Interviewer: The target is a Gfo/Idh/MocA-like oxidoreductase N-terminal domain-containing protein from Mesangiospermae.

Target: MSPPPPIRFGVIGCADIARKVSRAISLSPHATLYAVGSRSLSKAQTFAKSNNFPDDAKVYGSYEELLDDPNVDAVYVPLPTSLHLRWAVIAAKKGKHVLLEKPVALSAVEFDEIVVACESSGVQLMDGTMWMHHPRTSFMKEFLSDANRFGQLKSVCI

Starting minibinder: SNKLQVYLIFYFIKILLYFLLINDDDDDDDDDDDDVDEELLDLAKYLRKTYNFAMEIIKEANQ

Designer: All structures and changes in binding here are predictions, not measurements.

Interviewer: What comes of changing the binder's F to P at position 12 and L to V at position 20?

Designer: That mutant is a far poorer predicted binder. In the first helix, binder F12 originally touches target P29, and L20 meets target K20 and R23. Now no reliable pose emerges, perhaps because proline disrupts the helix.

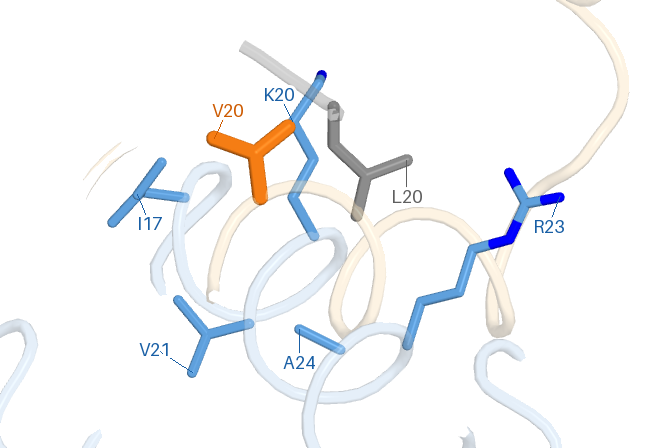
L to V at position 20, overlaid on the earlier pose near target K20 and R23, with the old side chain gray, the new orange and target residues blue. Dashes in these pictures mark polar contacts in a single prediction; the text follows the consensus of the predictions, so the two can differ.

Interviewer: And L to F at position 16 with Y to I at position 51?

Designer: They are predicted to impair binding. Binder L16 lies against target A24, L27 and S28, and second-helix Y51 against target P29 and H30. Either replacement might fit badly, but the mutant's placement is uncertain.

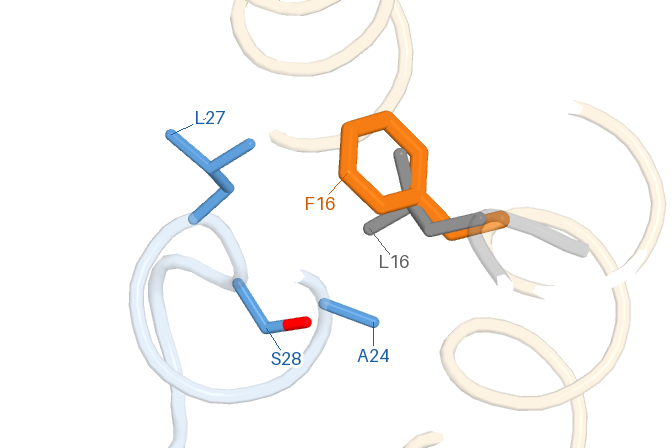
L to F at position 16, beside target A24, L27 and S28.

Interviewer: R to I at position 48, Y to S at 51 and N to L at 52?

Designer: A much poorer predicted binder, without a dependable pose. These positions originally adjoin target P29 or H30, and shortening binder R48 and Y51 may uncover that loop.

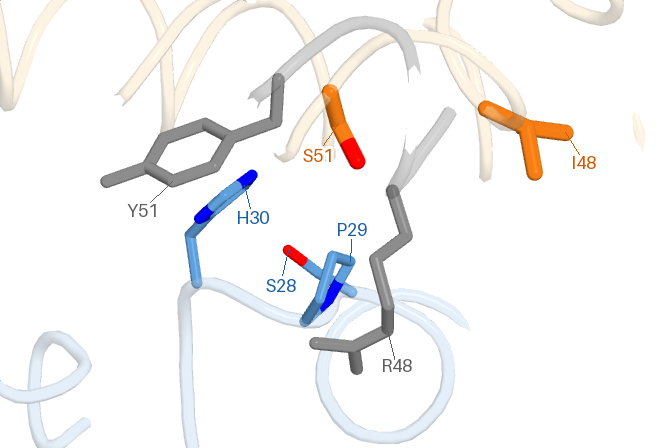
Y to S at position 51 and R to I at 48, near target P29 and H30.

Interviewer: What about F to R at position 10 and L to V at 47?

Designer: Predicted binding is severely impaired, and the pose is unresolved. Binder L47 only grazes target P29, but F10 fills a largely hydrophobic pocket including target F9, V98, L99 and M126. Burying a charge there is probably costly.

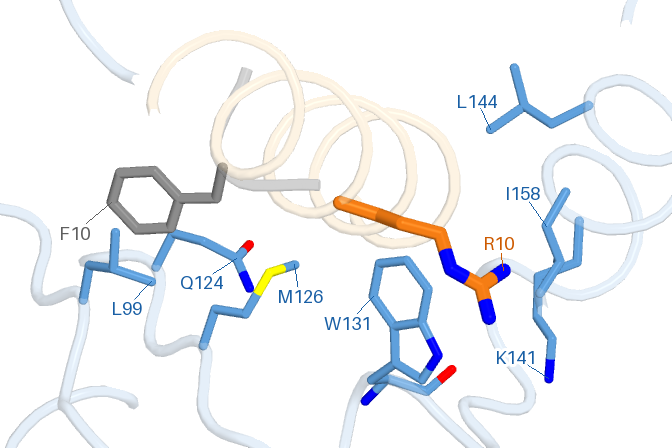
F to R at position 10, overlaid on the earlier pose near target L99, Q124 and M126.

Interviewer: L to G at position 40, R to W at 48 and I to L at 57?

Designer: Predicted binding hardly changes, so the start remains the current lead. Binder W48 gains a hydrogen bond to target L27's backbone, G40 loses target R23 and L27, and L57 keeps target F143. Gains and losses may cancel.

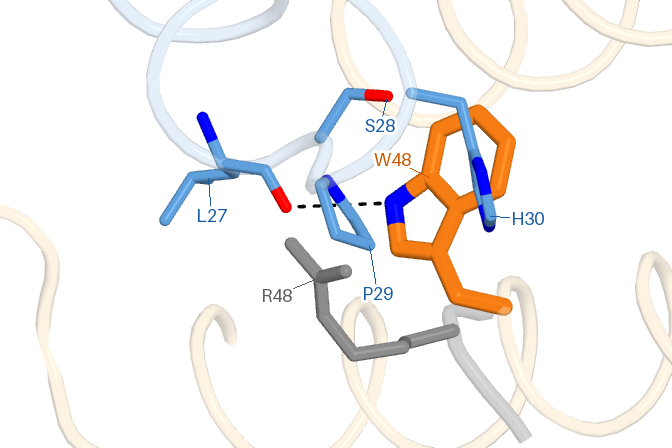
R to W at position 48, beside target L27, P29 and H30.

Interviewer: How about L to F at position 8, I to V at 9 and Y to W at 51?

Designer: An about equal predicted binder, so it isn't kept. Binder F8 and V9 retain their neighbours, with V9 adding target F9. Binder W51 still covers target P29 and H30 and hydrogen-bonds to the latter, suggesting another aromatic fits here.

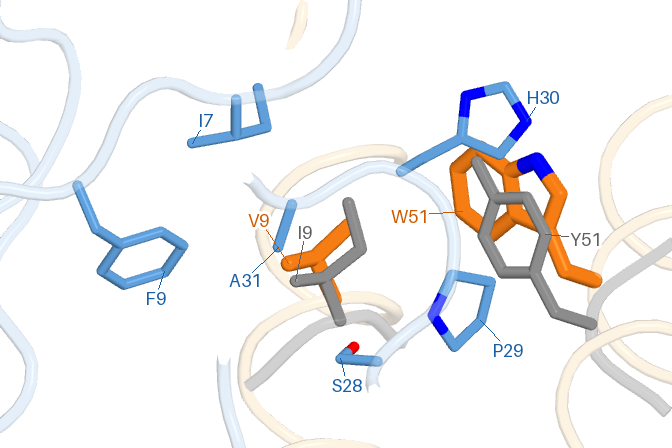
I to V at position 9 and Y to W at 51, near target I7, P29 and H30.

Interviewer: I to P at position 9, F to Y at 10 and F to S at 12?

Designer: These are predicted to impair binding greatly, leaving no clear pose. Proline may distort the helix beside target I7, tyrosine brings a hydroxyl to the hydrophobic pocket, and serine offers target P29 little surface.

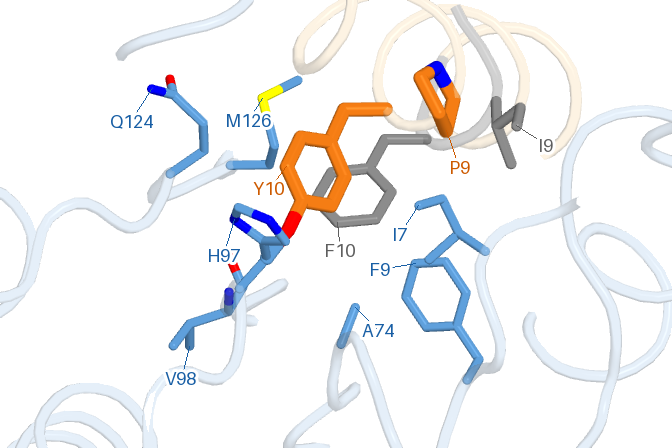
F to Y at position 10 and I to P at 9, near target I7, F9 and H97.

Interviewer: And I to E at position 13 with F to M at 53?

Designer: A far poorer predicted binder that cannot be placed reliably. Binder I13 normally nestles against target F9 and I25, and F53 against target F143 and R149. Glutamate plausibly suits I13's greasy surroundings badly.

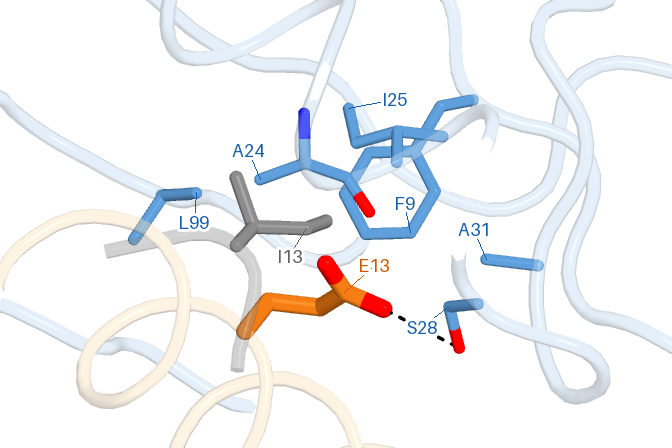
I to E at position 13, beside target F9 and I25.

Interviewer: N to D at position 2, I to F at 13, K to R at 14 and E to Y at 39?

Designer: Predicted binding is heavily impaired, with no trustworthy pose. Of these, only binder I13 and K14 have steady contacts beforehand, the latter with target L99, M126 and W131. Larger replacements may crowd the interface.

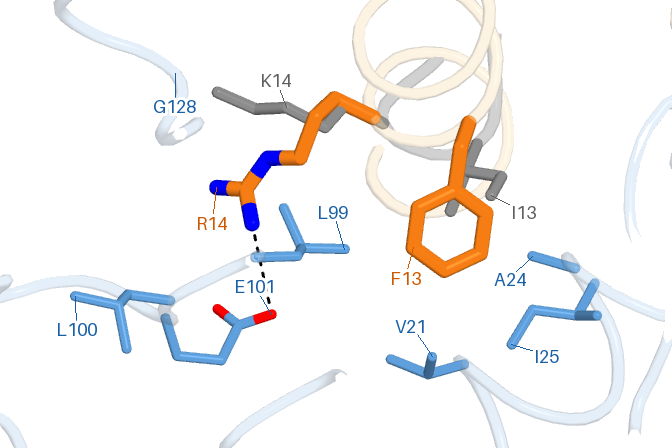
I to F at position 13 and K to R at 14, near target I25, L99 and E101.

Interviewer: What of D to M at position 27 and L to A at 47?

Designer: It is a poorer predicted binder, with an uncertain pose. Binder D27, in the loop, has no steady partner, and L47 merely brushes target P29, so the contacts don't explain this.

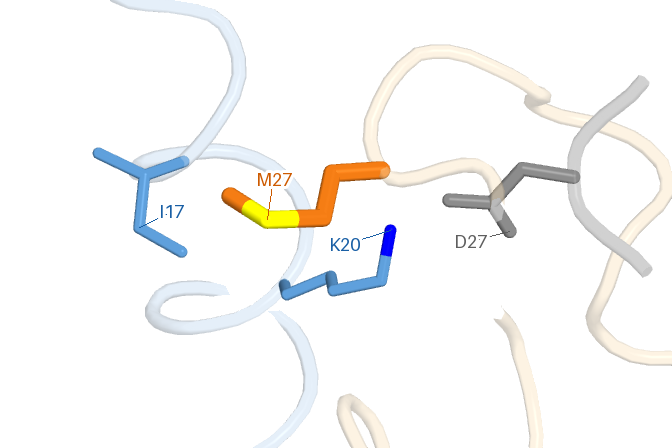
D to M at position 27, overlaid on the earlier pose near target I17 and K20.

Interviewer: Y to F at position 7 and F to I at 12?

Designer: The pair is predicted to improve binding and gives us a new current lead. Binder F7 keeps target Q124 and M126 and adds R136 and T137, while binder I12 retains target P29. Shedding the hydroxyl may ease packing, though neither mutation is isolated.

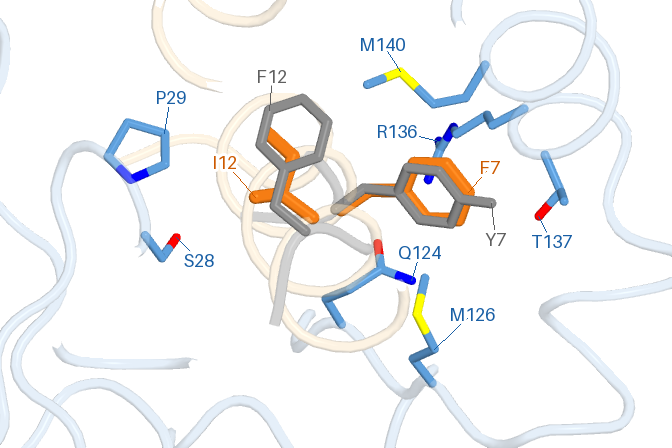
Y to F at position 7 and F to I at 12, near target P29, M126 and T137.

Interviewer: Y to L at position 11, K to T at 14, Y to D at 46 and Y to I at 51?

Designer: A much poorer predicted binder than the current lead, lacking a credible pose. The three tyrosines cover target residues including W131, F150 and P29, respectively, so considerable aromatic packing is probably lost.

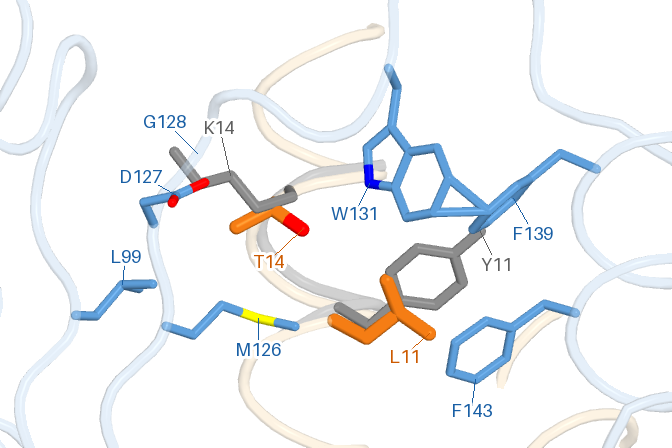
Y to L at position 11 and K to T at 14, near target L99 and W131.

Interviewer: How about I to L at position 9, L to A at 17 and L to I at 20?

Designer: This is a better predicted binder and becomes the current lead. Binder L9 keeps target I7 but trades F9 and H30 for P29. Binder A17 loses target K20, and I20 keeps the same neighbours. The contacts offer no clear reason for the gain.

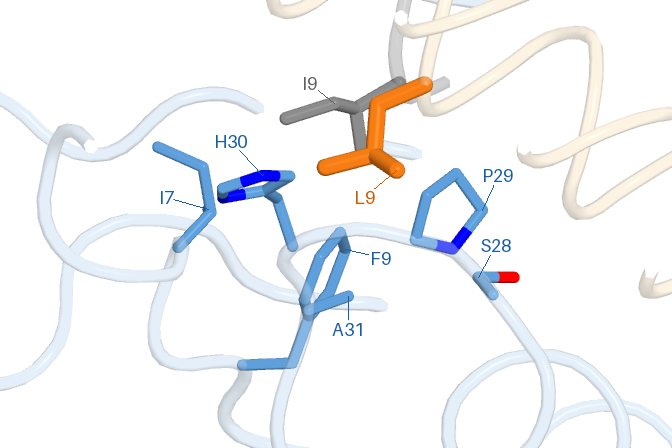
I to L at position 9, beside target I7, F9 and P29.

Interviewer: V to A at position 6, L to I at 21, D to E at 37 and K to R at 59?

Designer: Predicted binding improves, and all four carry forward. Binder A6 releases target I7, while binder Q5 gains a hydrogen bond to target P5's backbone, so perhaps the helix settles closer. Binder I21 moves from target K20 to I17, binder E37 preserves the salt bridge with target R23, and position 59 stays unengaged.

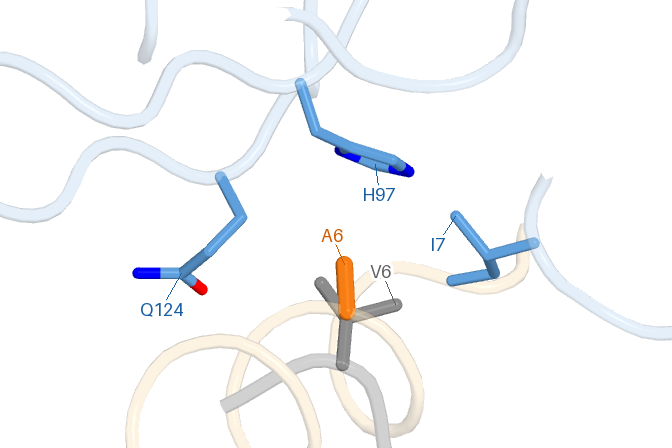
V to A at position 6, beside target I7, H97 and Q124.

Interviewer: And I to N at position 12, E to K at 39 and M to E at 55?

Designer: They are predicted to impair binding sharply. The pose shifts, with binder N12 and L9 losing target P29, and E55 losing a faint contact with target P4. Position 39 remains free. Asparagine may be too polar to cover P29's ring.

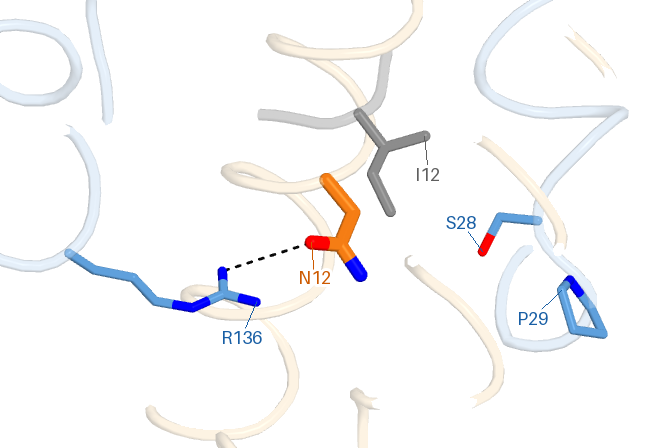
I to N at position 12, with target S28, P29 and R136.

Interviewer: I to M at position 20, E to R at 38 and T to V at 50?

Designer: A better predicted binder, now the current lead. Binder M20 keeps target K20, R23 and A24. Binder R38 has no steady partner, and V50 leaves target F143 and L144, just skimming M140. Elsewhere, binder K14 gains a salt bridge with target E101, which may contribute.

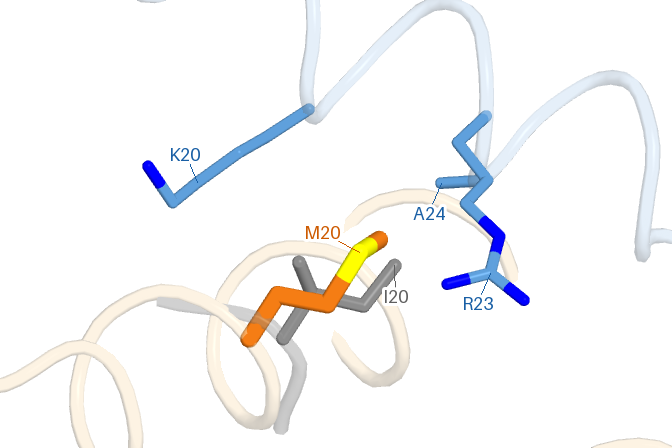
I to M at position 20, beside target K20, R23 and A24.

Interviewer: What about Y to F at position 11, I to F at 13 and L to Q at 40?

Designer: The mutant is a far poorer predicted binder, with no settled pose. Beforehand, binder Y11 meets target W131 and M140, I13 meets target F9, A24 and I25, and L40 meets target L27. Phenylalanine may again overfill position 13, though the other mutations could matter.

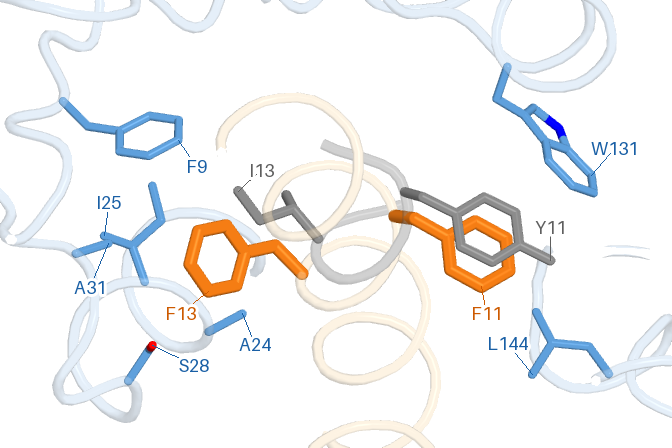
I to F at position 13 and Y to F at 11, near target F9, I25 and W131.

Interviewer: Which design is best overall?

Designer: The current lead, with M20, R38 and V50 added to the earlier retained mutations. It is a far better predicted binder than the start, with a confidently modelled interface.

Its sequence: SNKLQAFLLFYIIKILAYFMIINDDDDDDDDDDDDVERELLDLAKYLRKVYNFAMEIIREANQ

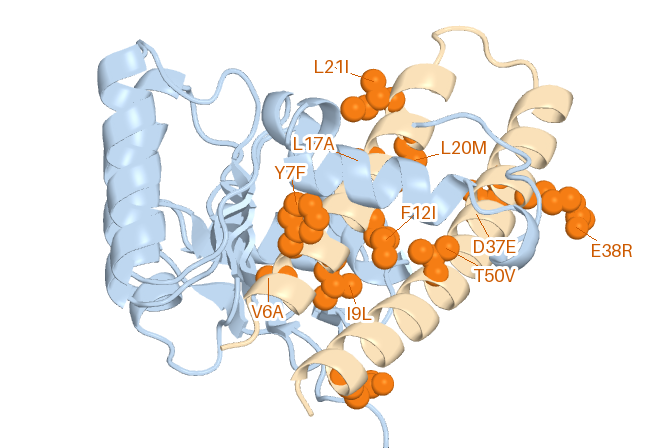
The final complex, with the target pale blue, the binder pale orange and side chains differing from the start as orange spheres.

Interviewer: What does this target want from a binder?

Designer: The mutations come in groups, so individual preferences are inferences. The predictions favor an unbroken, largely hydrophobic first helix, with F10 in the pocket around target L99 and I13 against target F9 and I25. They favor small A6, aromatic F7 and Y11, and nonpolar residues at 9, 16 and 20. Target P29 appears best covered by a hydrophobic residue at binder position 12 and an aromatic at 51.

Around that core, binder K14, D24 and E37 pair with oppositely charged target E101, K20 and R23. The predictions argue against proline in the first helix, charge at 10 or 13, a hydroxyl at 10, extra bulk at 13, small polar residues at 12 and losing the ring at 51.